Researcher: The target is a MaoC-like domain-containing protein from the Parcubacteria group.

Target sequence: MNAKELSFDEIKVGDNASFYRVFMEDEVMKFAELSGDMNPLHTDISYAEGTQFKQRLVHGMLLGSLCSRFVGMCIPGKRCLYLSQNLSFKNPVFIGDEIEVVGTVIFKSEATKILTINIVMKKGKDVVVLGEAKVQVI

Starting minibinder: SDYSQMSDRELARAILKLRREIRESSDGSEALGLVAEYAALLAEFYQQNPDAEKFPSIDDLYDYMRSLLQ

Predicted starting complex, target first:
């Protein structure tokens, strides 16, 4: 799959894209190993069953990585320098949950060529992540 | 949309209100609808205020909008 390649001038406030993602156990375990976040909330079934969540959670920052996919592959795509990201984790995501990721351009600066992109991730009717990316179009 | 009749102050007020509502939203369909409206209002604000594109960041734009509400 190839990244989109949008120029700054092609991009308009209101432009949007979306995709779906499901994280399976092996992917969560790979992220735990890669990141070093081996917290039993993500990795230990028995421990997680004893929490208010009752099952293992997908890492918030693994969900956050989908912002990188959005900006690097969708808008602006290839010509992207990722500058900053804020995230709020609103509801838990479990292994096997289907997540819809929607990104919307809310600002573009002629002075800096920086976009601000709103990101909503949802599971069914529930918001699971809200975020805002700042990326420069290079 | 019919936002072209709104003043800069009305647009600024609506934009800042929607920004807060989006951050507080827990319903996904509602959040996406609010974001769509928010982006449309921002687009209209840019059309009425072409110098807004010269701000270095969206935070500068919000500061300008807050100044209009004083």
């Amino acid at each position: 799959m190839n990244a989109k390649e949008l120029s700054f001038d092609e991009i308009k406030v209101g432009d949007n894209a979306s995709f779906y993602r499901v994280f399976m156990e092996d992917e969560v375990m790979k992220f735990a190993e890669l990141s070093g976040d081996m917290n039993p909330l993500h990795t230990d079934i028995s421990y997680a069953e004893g929490t208010q969540f009752k099952q293992r959670l997908v890492h918030g920052m693994l969900l956050g990585s989908l912002c990188s996919r959005f900006v690097g592959m969708c808008i602006p795509g290839k010509r992207c320098l990722y500058l900053s990201q804020n995230l709020s984790f609103k509801n838990p995501v479990f292994i096997g949950d289907e997540i819809e990721v929607v990104g919307t351009v809310i600002f573009k600066s002629e002075a800096t060529k920086i976009l601000t992109i709103n990101i909503v991730m949802k599971k069914g009717k529930d918001v699971v992540v809200l975020g805002e990316a700042k990326v420069q179009v290079i | 949309s019919d936002y072209s009749q709104m003043s800069d102050r009305e647009l600024a007020r609506a934009i800042l209100k929607l920004r807060r509502e989006i951050r507080e939203s827990s319903d996904g369909s509602e959040a996406l609808g609010l974001v769509a409206e928010y982006a449309a209002l921002l687009a209209e604000f840019y059309q009425q205020n072409p110098d807004a594109e010269k701000f270095p960041s969206i935070d500068d734009l919000y500061d300008y909008m807050r100044s209009l509400l004083q």

Modeller: All structures and binding effects here are computed predictions, not experimental measurements.

Researcher: The first trial makes the binder mutations Glu53Gln and Ser67Glu. Glu53 lies against target Glu110, their backbones hydrogen-bonded, while Ser67 has no stable target contact. What happens?

Modeller: The pair is predicted to be beneficial and becomes the current lead. Gln53 keeps the backbone bond, and Glu67 stays off the target. Replacing an acid with an amide probably relieves repulsion from Glu110, though neither mutation is tested alone.

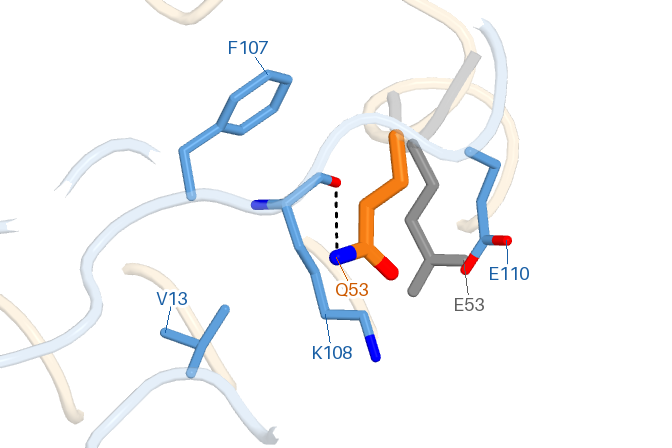
Glu53Gln, with the old side chain gray, the new one orange, and target Val13, Phe107, Lys108 and Glu110 blue. Dashes in these pictures mark polar contacts in a single prediction; the text counts only contacts that most of the models share.

Researcher: What about Lys54Tyr, where the lysine only grazes target Ala111?

Modeller: It is predicted to be neutral, so Lys54 stays. The tyrosine rests on target Glu110, but that added contact brings no evident advantage.

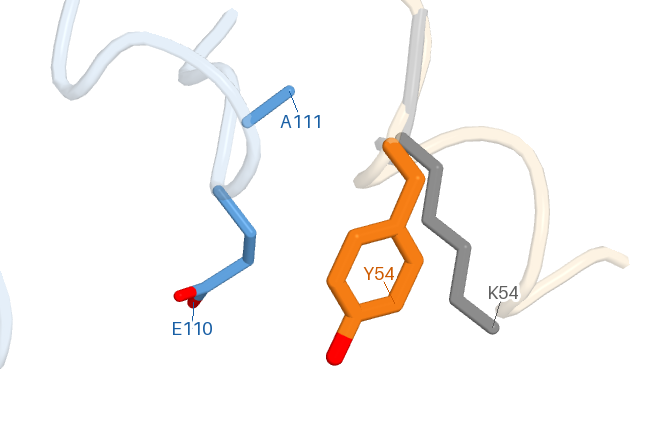
Lys54Tyr beside target Glu110 and Ala111.

Researcher: And Ala52Leu with Leu61Met? Ala52 brushes target Phe107, while Leu61, in helix 4, sits against it.

Modeller: That is a predicted loss. Both replacements keep similar contacts and binder Gln53 gains some, but binder Tyr46 loses its hold on target Val13, Ile106 and Phe107. The new side chains may disturb the fit around Phe107.

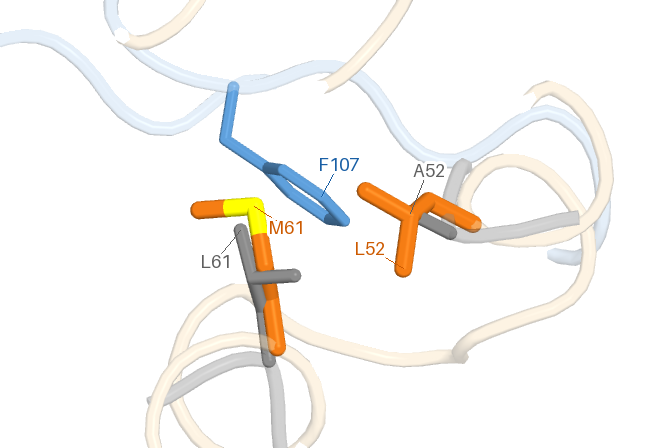
Leu61Met and Ala52Leu around target Phe107.

Researcher: Next come Asp27Asn and Asp59Asn. Asp27, in a loop, skims target Lys125 and Val127; Asp59 forms a salt bridge with target Lys134.

Modeller: Together they are predicted to be deleterious. Asn27 remains peripheral, Asn59 has no lasting contact, and binder Tyr46 loses its hydrogen bond. Removing the charge that pairs with Lys134 is a plausible cause, though not an isolated one.

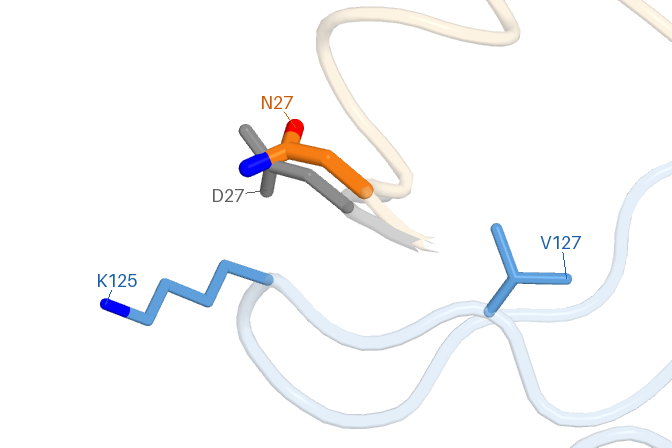
Asp27Asn near target Lys125 and Val127.

Researcher: Suppose Asp27Glu accompanies Tyr46Trp. In the current lead, Tyr46 touches target Val13 and Phe107 and hydrogen-bonds to the Ile106 backbone.

Modeller: The result is a predicted loss. Glu27 stays marginal, while Trp46 lies against target Phe107 and Lys108 without that bond. The larger ring may fit poorly, but either mutation could be responsible.

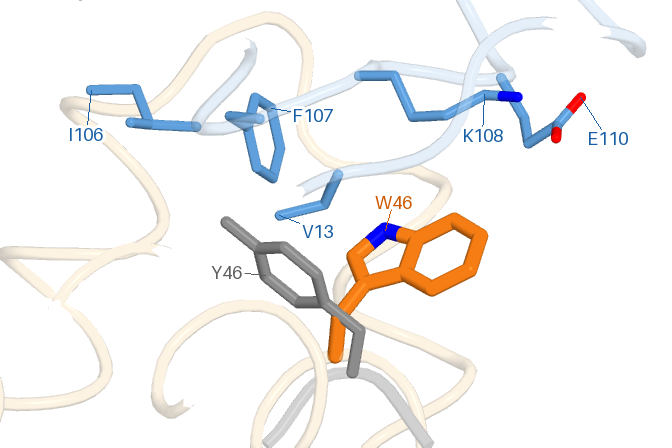
Tyr46Trp among target Val13, Ile106, Phe107, Lys108 and Glu110.

Researcher: How about Asp27Gly, at that same loop position, with Val35Ala? Val35, in helix 2, nestles against target Thr104 and Asn118.

Modeller: This gives a large predicted loss. Ala35 scarcely reaches target Val120. The binder loop rearranges, with Gly27 and Ser29 taking over the backbone bonds to target Val127 and Lys125 from Ser26 and Gly28. Both a looser loop and reduced packing could contribute.

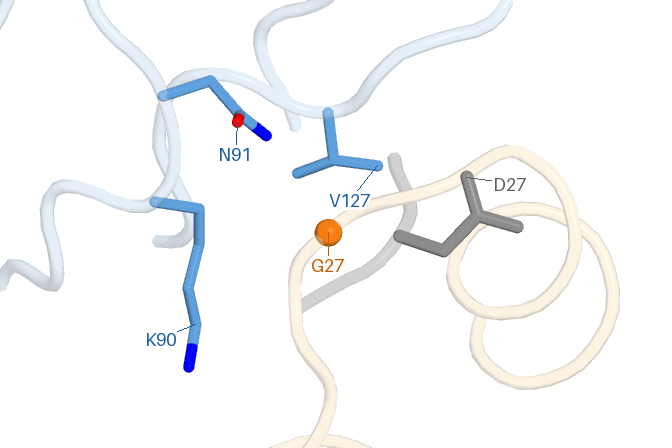
Asp27Gly near target Lys90, Asn91 and Val127, with the old binder laid onto the new pose.

Researcher: What does Tyr62Leu do? This helix 4 tyrosine only brushes target Ile106 and Glu132.

Modeller: It is predicted to be neutral and is not kept. Leu62 makes no consistent contact, while binder Arg19 gains a salt bridge to Glu132. The ring seems dispensable.

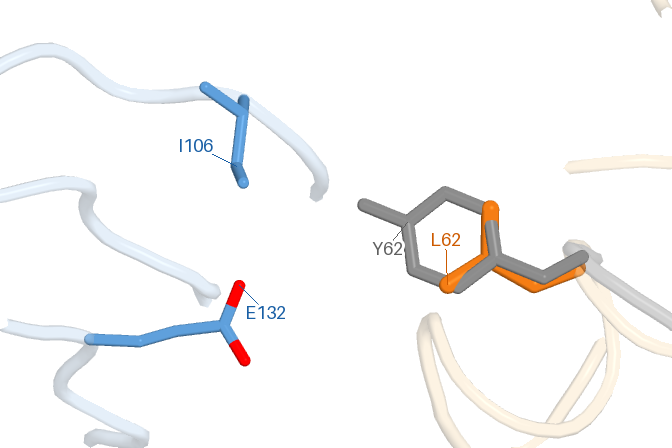
Tyr62Leu near target Ile106 and Glu132.

Researcher: And Val35Ala alone, at the contact with target Thr104 and Asn118?

Modeller: It is predicted to be strongly deleterious. The binder cannot be placed reliably, so its new contacts are uncertain. Valine's branched side chain probably supplies packing that alanine cannot, which could also account for the loss when paired with Asp27Gly.

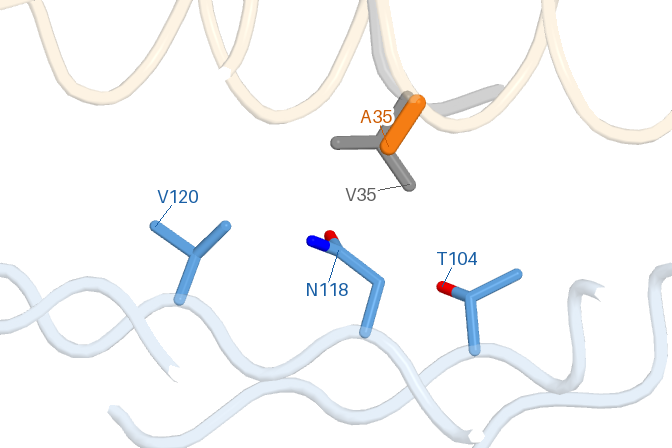
Val35Ala with target Thr104, Asn118 and Val120.

Researcher: Take Ser26Asn with Tyr46His. Ser26 pairs backbones with target Val127, and Tyr46 meets target Val13, Ile106 and Phe107.

Modeller: The combination is predicted to be neutral, leaving the current lead unchanged. Asn26 preserves the backbone bond, His46 disengages, and binder Gln53 settles against target Glu110. Tyr46's contacts thus look nonessential, so losing some of them hardly explains the tryptophan or Leu61Met trials by itself.

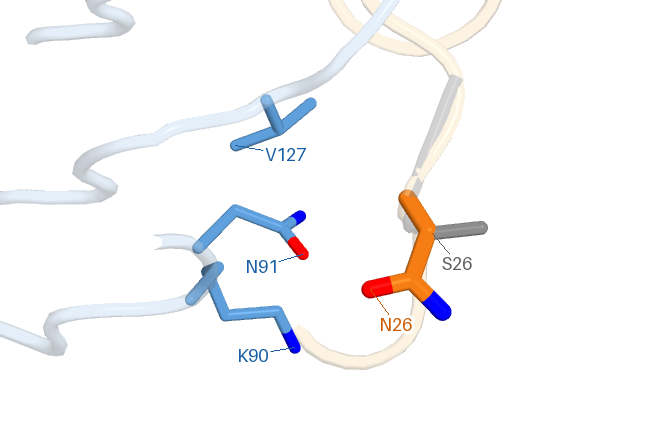
Ser26Asn near target Lys90, Asn91 and Val127.

Researcher: What about Ser57Asp? This loop serine lightly touches target Phe107 and Lys134.

Modeller: It brings a predicted gain and joins the current lead. Asp57 forms a salt bridge with Lys134, which apparently outweighs the lost hydrogen bond from binder Pro56's backbone to target Thr112. As in the Asp59Asn trial, an acid seems to suit this lysine.

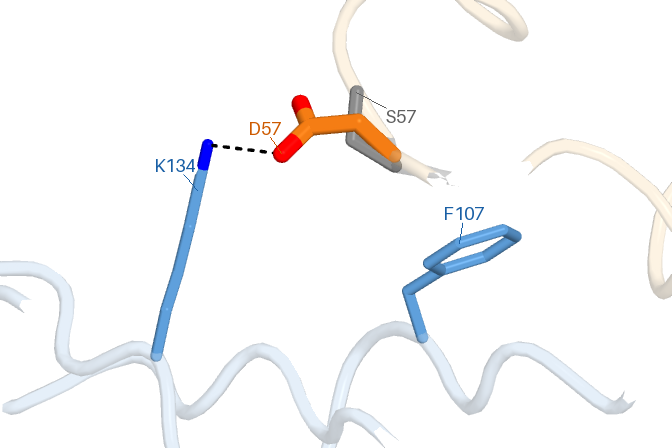
Ser57Asp beside target Phe107 and Lys134.

Researcher: Now Ile22Leu with Gly28Lys. Ile22 grazes target Asn118 and Leu130, and Gly28 shares a backbone hydrogen bond with target Lys125.

Modeller: They are predicted to be deleterious. Both new residues make only glancing contact, the backbone bonds to target Lys125 and Val127 disappear, and binder Ala43 leaves target Val13. Lysine may distort the turn or repel Lys125, although Ile22Leu could contribute.

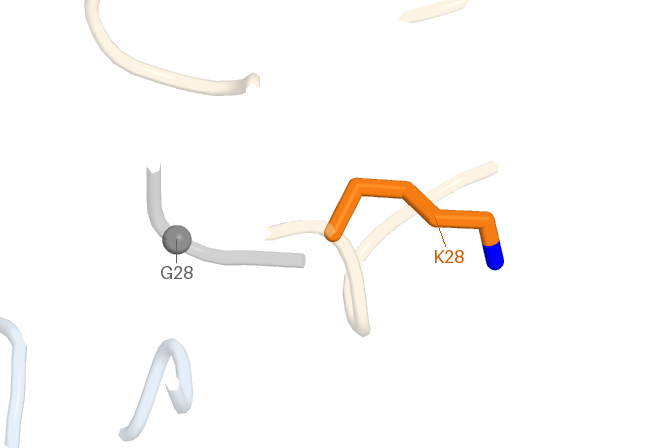
Gly28Lys, with the old binder laid onto the new pose and no target residue close enough to draw.

Researcher: And Leu32Arg with Ala43Gly, both in helix 2? Leu32 lies against target Val102, Val120 and Lys122, and Ala43 against target Val13.

Modeller: A large predicted loss follows. Arg32 keeps Val102 and forms a salt bridge with target Glu100, but leaves Val120 and Lys122; Gly43 hardly reaches Val13. The bridge probably cannot repay the lost nonpolar packing, and glycine may also weaken the helix.

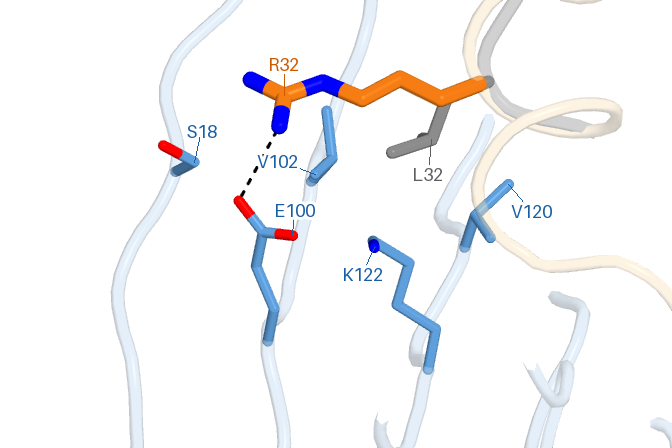
Leu32Arg among target Ser18, Glu100, Val102, Val120 and Lys122.

Researcher: How does Ser26Asn fare alone, at the backbone link to target Val127?

Modeller: It is predicted to be neutral, and serine stays. The link persists, presumably because it does not involve the side chain.

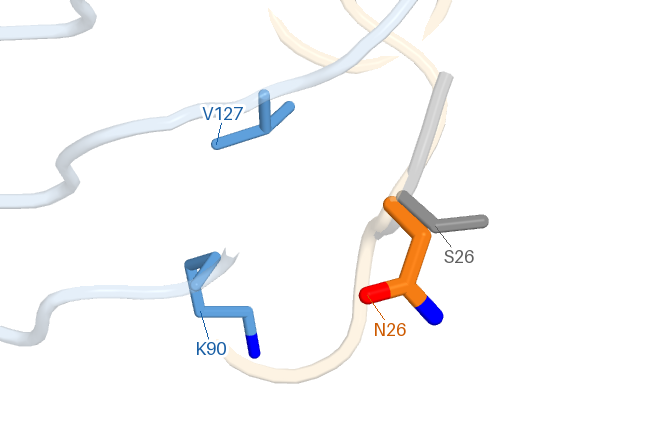
Ser26Asn beside target Lys90 and Val127.

Researcher: What of Arg23Lys in helix 1, where arginine has a backbone hydrogen bond with target Lys90?

Modeller: There is no predicted gain or loss, so Arg23 remains. Lysine preserves both the bond and the positive charge, which likely explains the tolerance.

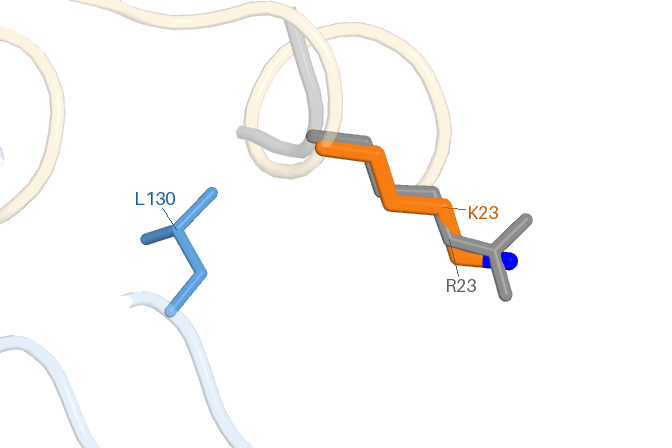
Arg23Lys near target Leu130.

Researcher: Suppose Ser26Asn comes with Ala43Arg, at the contacts with target Val127 and Val13, respectively.

Modeller: The pair is predicted to be neutral and is not carried forward. Asn26 keeps its bond, Arg43 rests on Val13 and hydrogen-bonds to its backbone, and binder Pro56 regains its bond to target Thr112. Position 43 apparently has room for a long side chain.

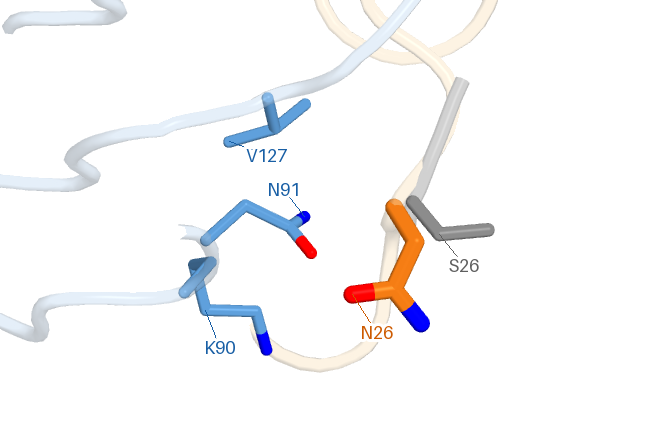
Ser26Asn with target Lys90, Asn91 and Val127.

Researcher: What happens with Val35Tyr, replacing the valine against target Thr104 and Asn118?

Modeller: The predicted loss is large. Tyr35 meets Asn118 and target Val120, but the binder loses contacts with target Lys90, Val127 and Val13. The ring probably pushes the binder out of position, suggesting that tyrosine is too large where alanine is too small.

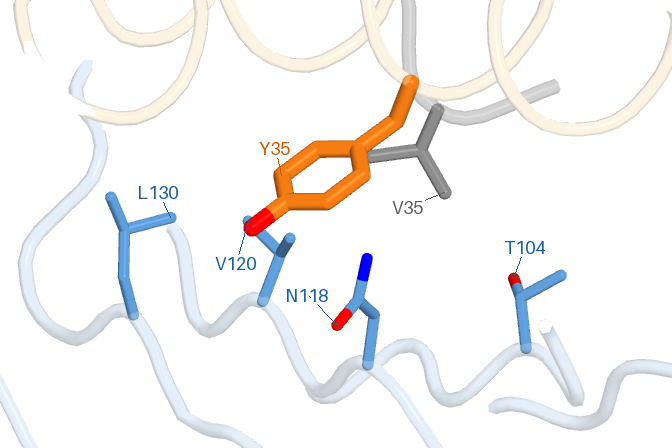
Val35Tyr among target Thr104, Asn118, Val120 and Leu130.

Researcher: And Leu42His with Tyr46His? Leu42 leans on target Ile106, while Tyr46 bonds to that residue's backbone and touches target Val13 and Phe107.

Modeller: This is predicted to be neutral, so the current lead stands. His42 still covers Ile106, although binder Ile58 no longer does. His46 disengages, and binder Pro56 recovers its hydrogen bond. Histidine's ring seems an adequate packing surface at position 42.

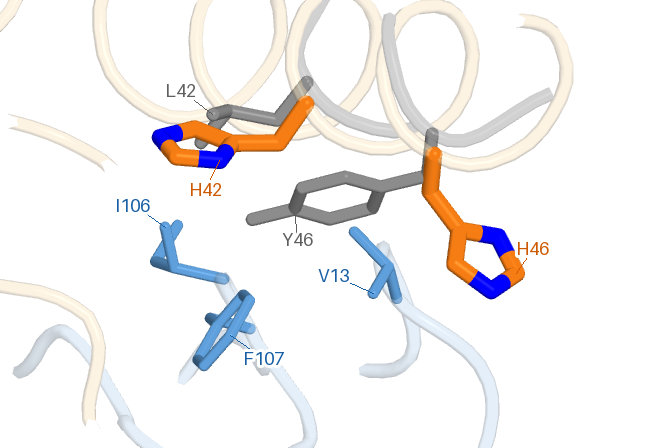
Leu42His and Tyr46His near target Val13, Ile106 and Phe107.

Researcher: What about Ile58Gln? This helix 4 isoleucine sits among target Ile106, Phe107 and Thr116.

Modeller: It is predicted to be strongly deleterious. Gln58 retains Phe107 and Thr116, even hydrogen-bonding to the latter, but loses Ile106, while binder Ala43 leaves target Val13. A polar amide is probably a poor substitute for branched hydrocarbon on this largely nonpolar patch.

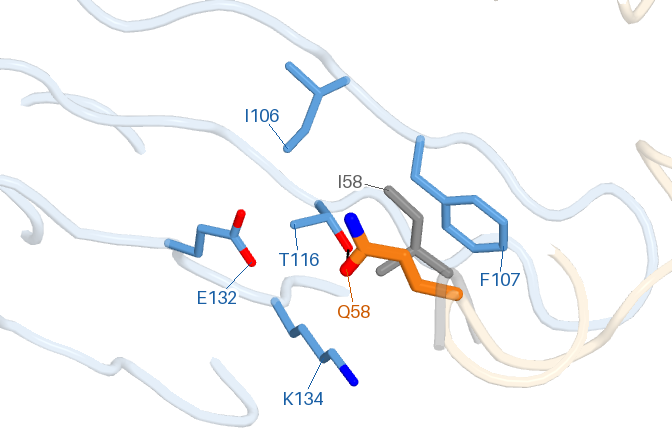
Ile58Gln among target Ile106, Phe107, Thr116, Glu132 and Lys134.

Researcher: Which design is best overall?

Modeller: The one carrying Glu53Gln, Ser57Asp and Ser67Glu, a predicted gain over the start with a confidently modelled interface.

Final sequence: SDYSQMSDRELARAILKLRREIRESSDGSEALGLVAEYAALLAEFYQQNPDAQKFPDIDDLYDYMRELLQ

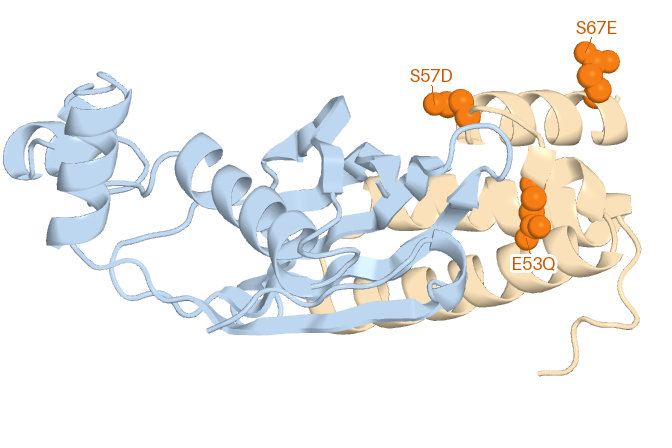
The final complex, with the target pale blue, the binder pale orange, and side chains that differ from the start as orange spheres.

Researcher: What does this target want from a binder?

Modeller: The predictions favor well-fitted nonpolar side chains against its strands. The clearest cases are binder Val35, on target Thr104 and Asn118, and binder Ile58, on target Ile106, Phe107 and Thr116. Binder Leu32 and Leu61 also look worth keeping, though that evidence comes from paired mutations.

Around this core, they favor an acid at binder position 57 for target Lys134 and, less certainly, an uncharged residue at position 53 beside target Glu110. Binder positions 26 and 28 supply backbone bonds, with serine or asparagine serving at 26 and glycine the safer choice at 28. Binder positions 23, 42, 43, 46, 54 and 62 tolerate some substitutions.

The predictions argue against making position 35 much smaller or larger, removing acidic charge near target Lys134, or trading core packing for a new hydrogen bond or salt bridge.